Q: The target is the SUKH-4 immunity protein from Actinocatenispora thailandica: MFLANEGLPEQDLLVEYCDWQNVSSIDIGSNSFLSIGNAGDEILGIDTTTARVVAISRIDADIAYIASSVITFAALLEAFTRRYPFLPDKSGPDGFVHAADEFKSELQRIDASALSEDPGFWNDLLMDISIGDYCE

The starting design is a 69-residue minibinder: SRRKFASPEEEEAFMEAAIAEGNAILDQPGPPSPEQEARARELARILVEDFGFAGVKDLVLIFLEYKRQ

Modelled complex:
Amino acid sequence: MFLANEGLPEQDLLVEYCDWQNVSSIDIGSNSFLSIGNAGDEILGIDTTTARVVAISRIDADIAYIASSVITFAALLEAFTRRYPFLPDKSGPDGFVHAADEFKSELQRIDASALSEDPGFWNDLLMDISIGDYCE
Amino acid sequence: SRRKFASPEEEEAFMEAAIAEGNAILDQPGPPSPEQEARARELARILVEDFGFAGVKDLVLIFLEYKRQ
């Protein structure tokens, strides 16, 4: 386990990092990844060739884009954390949609490719926010 | 030591420049030089302390350690 002031955070709302001793390499086809934790039920990984952050399915090893780099990933997570909880700005169902749209705009400013996949990591999260699943 | 910025636009531009510089170091082919590693660590420190990018220091360290191997 990493020390709190020198290691990865143990938990986050979107991801859970593993202890540094459990950071490992995995090969999928000709590509190699560092497994650094979990994104929901999927493996949170770093593509060692492209430096991209990805989610890897435990069922079929399908690769979903998350971020262009570890630094960009941290920026996207900070944007989520700063906005959470996502509260409606007006009554009715449209209030959560507006909160999701504001976050969507910020995600695209941070990483132009964040929404390139639909379904995808961020697009699925935006749908969940838009129906009130991240309001506390 | 948090920085003060004259405007939200200046703050955003500084943050974006720090991210871009860090990414340029990490995305290069082959391992960064020791000077580039030190710069990437300093940029990560700034991003944690001034912008709250939790975990970025450790993520950068993990990736740099891999690149050295």

How does it sit on the target?

A: All structures here, and the effect of every substitution, come from a model's predictions and are not measured. The binder's helices 1 and 3 meet around target Ile71, covering it with Ile19, Leu26, Val56 and Val60. Nearby, binder Asn23 hydrogen-bonds to target Ser69 and Thr72, and Phe53, in a binder loop, lies across target Ala74, Ala75 and Glu78.

Along the binder's helix 3, Leu59 rests on target Tyr17 and Val70, Ile62 on target Val23, and Phe63 on target Ile46 and Ala51. Binder Tyr66 meets target Leu34 and Thr48, hydrogen-bonding to the threonine.

Q: The first step makes L26M and D58N. What happens?

A: The design is predicted to bind far worse, so the start remains the current lead. In helix 1, Leu26 sits against target Ile71, whereas methionine only grazes it. In helix 3, Asp58 just brushes target Phe2, while asparagine reaches target Glu6 and Trp20 and hydrogen-bonds to the Gly7 backbone. Looser cover over Ile71 may outweigh those gains, though neither substitution is tested alone.

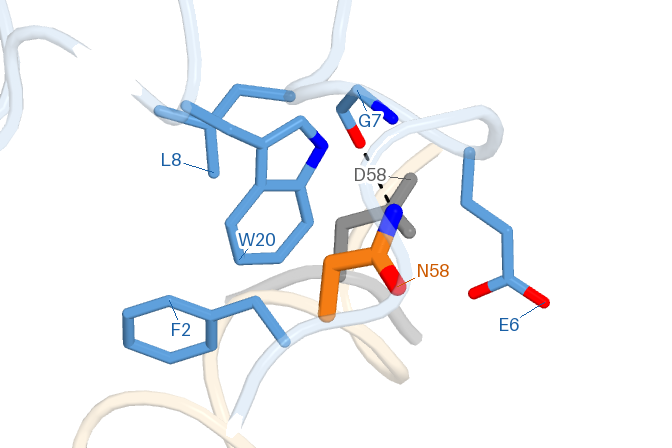
Binder D58N near target Glu6, Gly7 and Trp20, with the old side chain gray, the new one orange and target residues blue. Only one of the repeated predictions is pictured each time, with dashes for its possible hydrogen bonds; the text follows the consensus of the predictions, so the two can differ.

Q: What about E12D with I19Y, both in helix 1?

A: That pair ranks far lower. Binder position 12 makes no lasting contact with either acid. Tyr19 keeps the isoleucine's contact with target Ile71 and adds Ala75, but binder Val56 loses its hold on Ile71. The large ring may crowd the hydrophobic cluster.

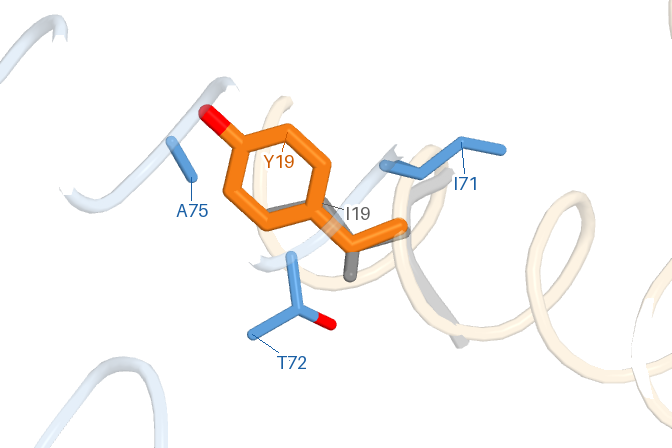
Binder I19Y beside target Ile71, Thr72 and Ala75.

Q: And E16D with R45E?

A: This version is predicted to bind better and becomes the current lead. Glu16 in helix 1 has no stable partner on the target, but the shorter Asp16 forms a salt bridge with target Arg109, and binder Glu12 now lies against that arginine too. Position 45, in helix 2, makes no lasting target contact before or after. Pairing acids with the positive arginine is a plausible source of the gain, though R45E could contribute indirectly.

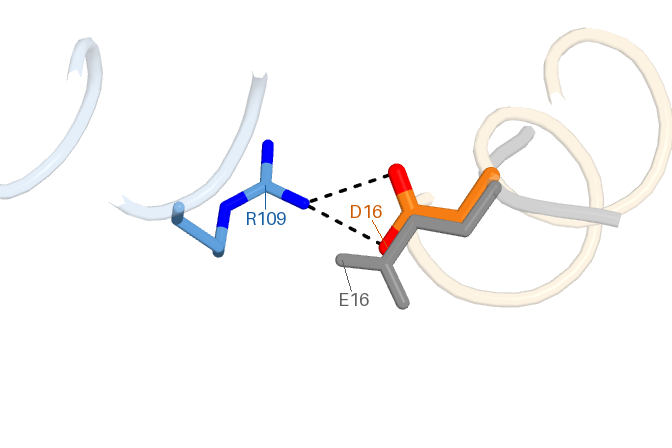
Binder E16D with target Arg109.

Q: How do E12M and N23M fare on that new lead?

A: By the model, the result is far less likely to bind. Met12 still touches target Arg109 but cannot form the salt bridge that Glu12 makes. Met23, also in helix 1, lies against target Ser69 and Thr72 without the asparagine's hydrogen bonds. Both trade a polar interaction for simple contact, which probably suits these polar partners poorly.

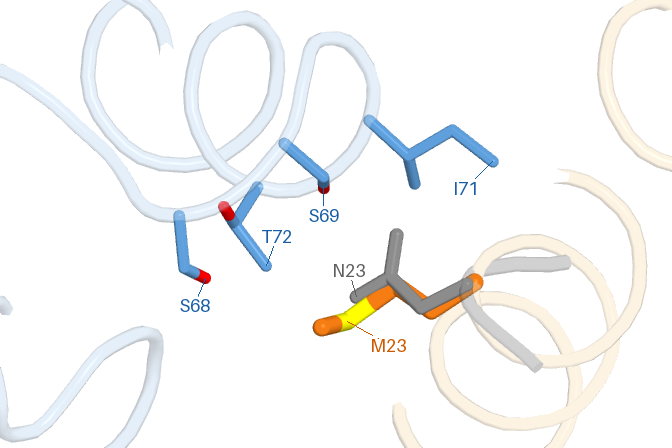
Binder N23M beside target Ser69 and Thr72.

Q: What comes of I19V with L59K?

A: It ranks far below the current lead. The partners are unchanged: Val19 meets target Ile71, and Lys59 meets target Tyr17 and Val70, so they alone don't explain the drop. Lysine may pay for bringing a charge onto a largely nonpolar patch, and valine offers one carbon less than isoleucine for packing.

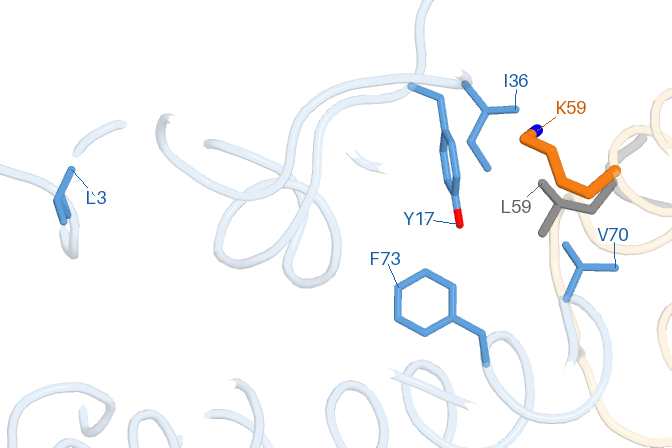
Binder L59K among target Tyr17, Val70 and Phe73.

Q: Suppose the substitutions are F53M and Y66L?

A: Predicted binding is about the same, and the current lead stays. In the loop, Met53 keeps target Ala75 and Glu78 but lets go of Ala74. In helix 3, Leu66 still touches target Thr48 but loses the hydrogen bond and the contact with Leu34. Elsewhere, binder Leu59 gains target Phe73, while binder Ile62 loses target Val23. Neither aromatic ring seems essential when a sizeable nonpolar side chain replaces it.

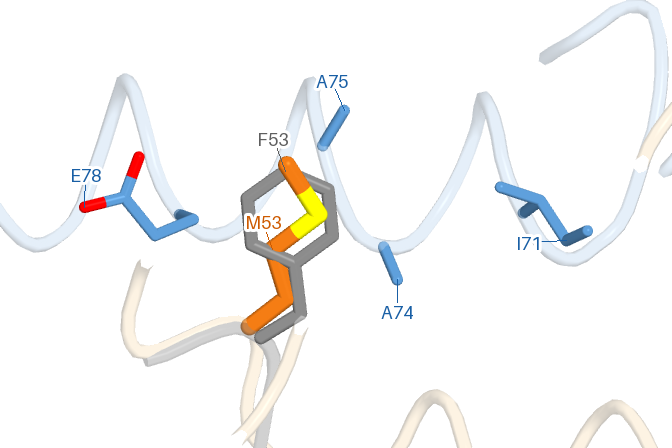
Binder F53M near target Ala74, Ala75 and Glu78.

Q: What do M15H and V56L do?

A: They make binding far less likely, by the model. Position 15, in helix 1, only skims target Arg109 with either side chain. Leu56 keeps the valine's contacts with target Ile71 and Ala74 and adds Val70. The contacts offer no clear cause; leucine may be too bulky for this spot, or histidine may unsettle helix 1.

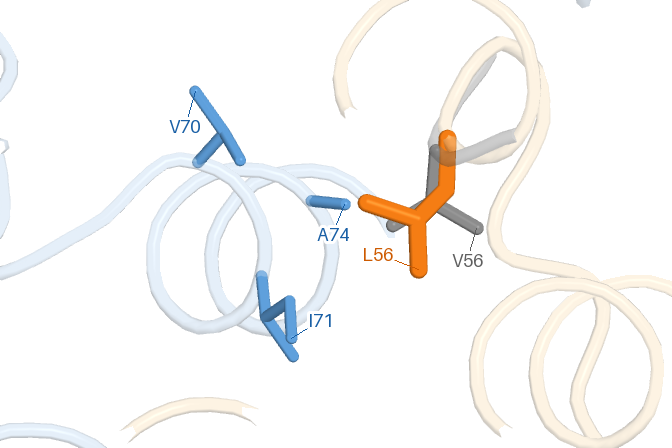
Binder V56L with target Val70, Ile71 and Ala74.

Q: And the step with E11R and L61A?

A: It ranks higher, so both substitutions join E16D and R45E in the current lead. Position 11, in helix 1, has no lasting target contact either way. Leu61 in helix 3 has none either, yet Ala61 settles against target Trp20. A small, helix-friendly side chain may let the helix approach the broad tryptophan ring, although the gain cannot be assigned to one substitution.

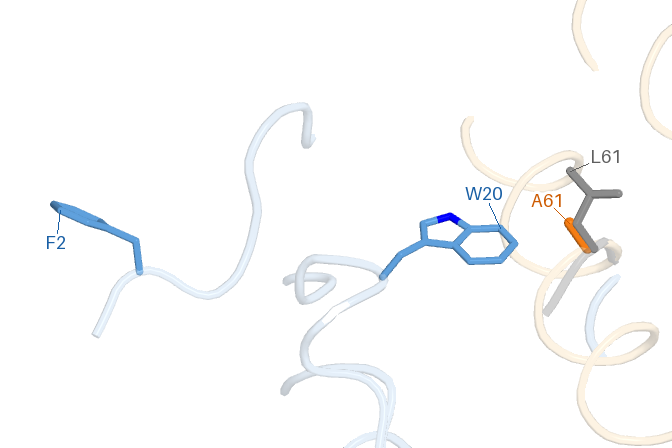
Binder L61A near target Phe2 and Trp20.

Q: How does F53M do alongside A54R?

A: The ranking is essentially unchanged, and neither is kept. Met53 covers target Ala74, Ala75 and Glu78, as phenylalanine does. Next to it in the loop, Ala54 has no stable target contact and arginine merely brushes target Thr81, so the interface changes little.

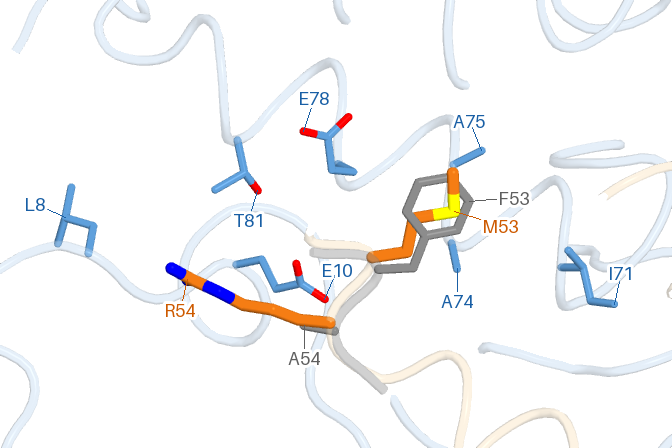
Binder F53M and A54R near target Ala74, Ala75, Glu78 and Thr81.

Q: What about N23E and D27A in helix 1?

A: The design is predicted to bind about as well, leaving the current lead in place. Glu23 keeps the hydrogen bond to target Thr72 and swaps the one to Ser69 for Ser68. Binder position 27 only skirts the target near Ala51, before and after, and binder Lys67 gains a hydrogen bond to the backbone of target Thr48. Glutamate may be tolerated because it can still accept hydrogen bonds from the target's hydroxyl groups.

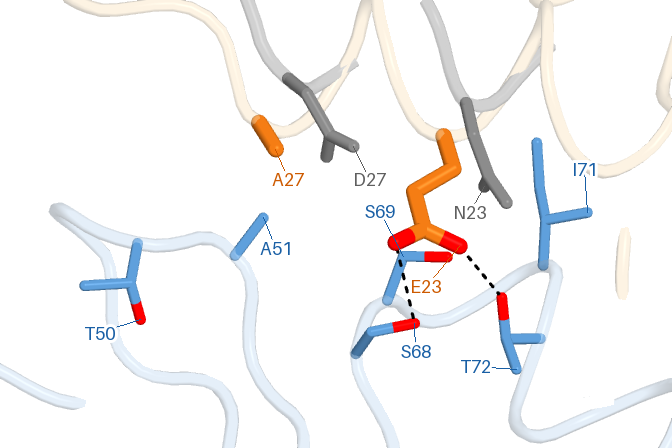
Binder N23E and D27A with target Ala51, Ser68, Ser69 and Thr72.

Q: And F53M combined with F63R?

A: By the model, this is about as likely to bind, and it isn't carried forward. Met53 again keeps the loop's contacts. In helix 3, Arg63 holds on to target Ile46 but loses Ala51. Binder Glu65 picks up target Trp20, and binder Tyr66 moves from target Thr48 to Val23. Arginine's long carbon stem may partly stand in for the ring while its neighbors adjust.

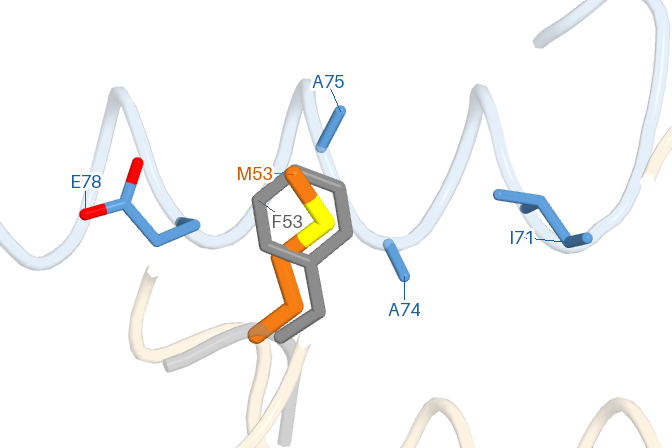
Binder F53M beside target Ile71, Ala74, Ala75 and Glu78.

Q: What happens with V56G and I62M in helix 3?

A: Predicted binding is far worse. Val56 rests on target Ile71 and Ala74, but glycine, with no side chain, scarcely reaches Ala74. Met62 keeps the isoleucine's contacts with target Trp20 and Val23 and adds Ile36. The likelier cause is the gap beside Ile71, along with glycine's tendency to loosen helices.

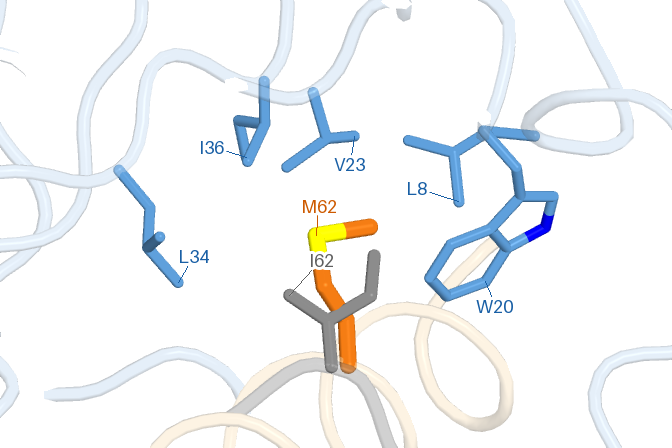
Binder I62M among target Trp20, Val23 and Ile36.

Q: How about F51L with F53T?

A: That ranks far lower. In the current lead, Phe51 in helix 2 just grazes target Glu78, while Phe53 spans target Ala74, Ala75 and Glu78. The model cannot place the variant reliably, so its contacts are unknown. Threonine may be too short to cover what phenylalanine and methionine can, and Phe51 may support the binder's own fold.

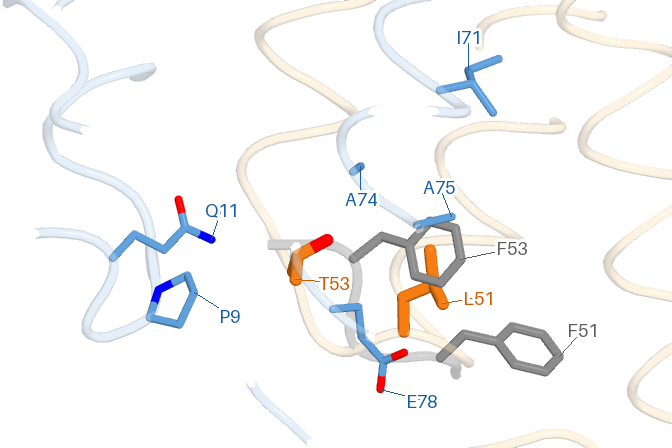
Binder F53T and F51L with target Ala74, Ala75 and Glu78.

Q: What if helix 3 takes I62L and F63L?

A: It ranks about level with the current lead, which stays. Leu62 touches target Trp20 and Val23 just as isoleucine does. Leu63 gives up the phenylalanine's contacts with target Ile46 and Ala51 and finds Val70. This stretch seems to accept nonpolar side chains of different shapes.

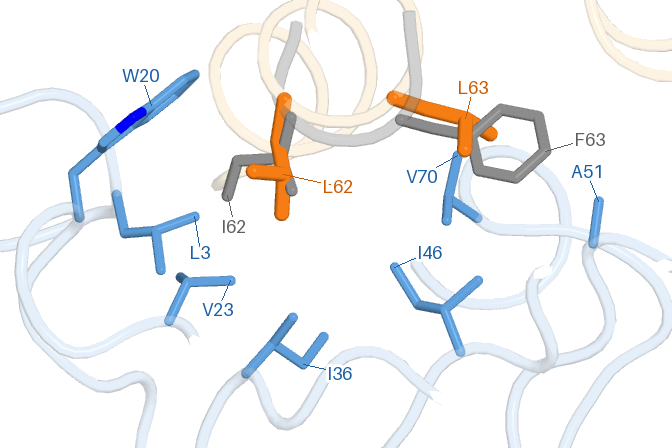
Binder I62L and F63L near target Trp20, Val23, Ile46, Ala51 and Val70.

Q: And L47R with F51V in helix 2?

A: The design is far less likely to bind, by the model. Leu47 and Phe51 make only glancing contact with target Ile71 and Glu78, respectively, and the variant has no dependable placement to compare. With so little direct contact at stake, a new charge and a smaller side chain may be disrupting the binder's internal packing.

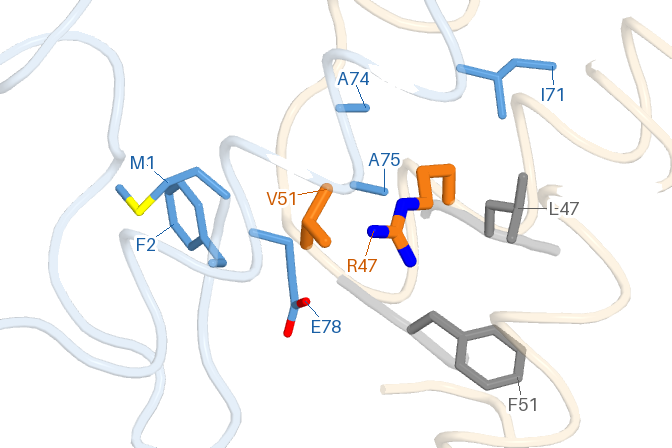
Binder L47R and F51V with target Ile71 and Glu78.

Q: What do F51Y and Y66L give?

A: The pair is predicted to bind worse. Tyr51 brushes target Glu78 as phenylalanine does, and Leu66 keeps the tyrosine's contacts with target Leu34 and Thr48, so the contacts don't account for it. Since Y66L is tolerated in an earlier pairing, suspicion falls on the added hydroxyl at binder position 51, though the backgrounds differ.

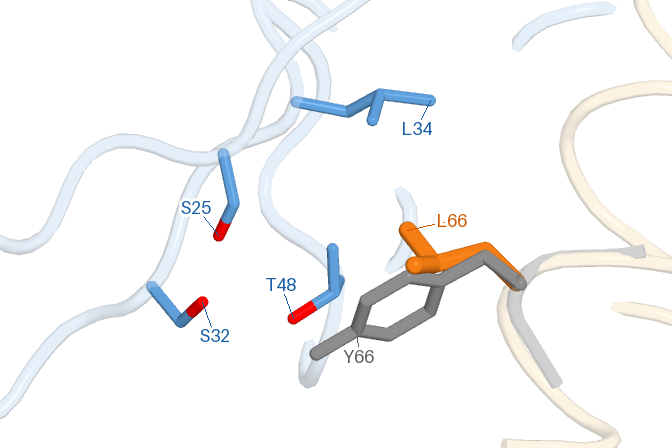
Binder Y66L beside target Leu34 and Thr48.

Q: How does N23Y fare with F51L?

A: It falls far down the ranking. Tyr23 leans on target Ser68 and loses the asparagine's hydrogen bonds to Ser69 and Thr72. Leu51 loses even the light touch on target Glu78, and the binder shifts on the target. The ring may not fit the small polar site, but every tested replacement of binder Phe51 also accompanies a drop, so either could be responsible.

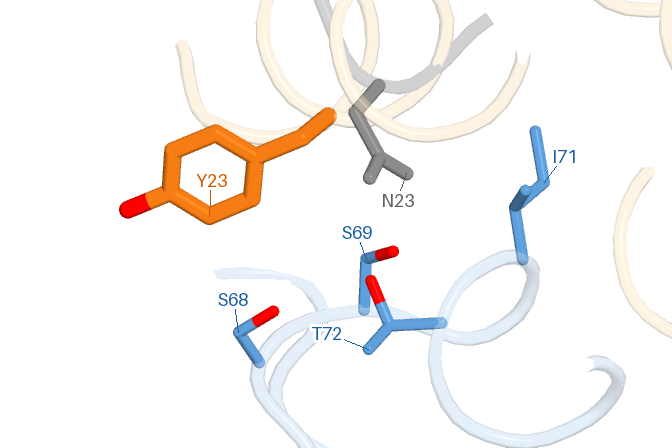
Binder N23Y near target Ser68, Ser69 and Thr72.

Q: And I19H with L47D?

A: This variant is predicted to bind far worse. In the current lead, Ile19 presses on target Ile71 and Leu47 lightly touches it; the variant's position is too uncertain to read contacts from. Putting polar and charged groups in place of these hydrocarbon side chains plausibly weakens the cluster around Ile71, the binder's core, or both.

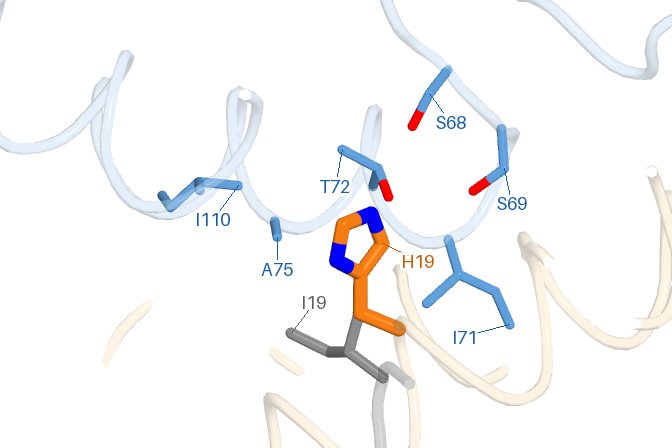
Binder I19H, laid onto the earlier design's pose, with target Ile71, Thr72 and Ala75.

Q: Which design comes out best overall?

A: The one carrying E11R, E16D, R45E and L61A. It is predicted to bind better than the start, and the model is confident in its interface: SRRKFASPEEREAFMDAAIAEGNAILDQPGPPSPEQEARARELAEILVEDFGFAGVKDLVAIFLEYKRQ

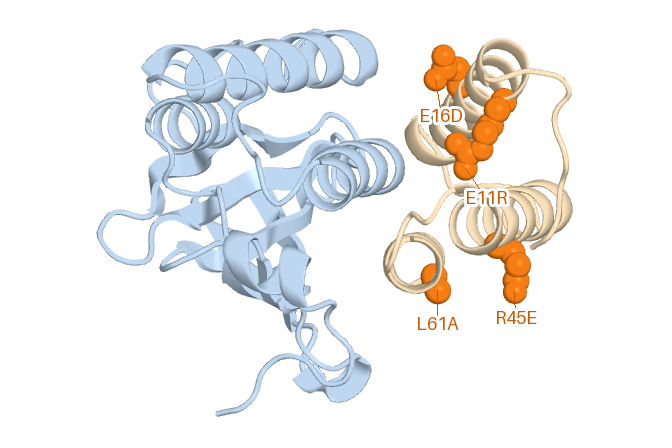
The whole final complex, with the target pale blue, the binder pale orange and side chains that differ from the start as orange spheres.

Q: So what does this target want from a binder?

A: The predictions favor snug, nonpolar cover over target Ile71 from binder Ile19, Leu26, Val56 and Val60, with Leu59 on target Tyr17 and Val70. Around that center, they favor acids at binder positions 12 and 16 facing target Arg109, and a hydrogen-bonding asparagine or glutamate at 23 facing target Thr72. Phenylalanine or methionine suits binder position 53. Target Trp20 is met by a small Ala61, flanked by binder Asp58 and Ile62. Binder positions 62, 63 and 66 appear more forgiving.

Because the substitutions come in pairs, each single-position lesson is an inference. Still, the predictions argue against resizing the side chains around target Ile71, adding charge to that nonpolar center, removing the polar pairings beside it, or replacing binder Leu47 and Phe51, which hardly touch the target but may hold the binder in shape.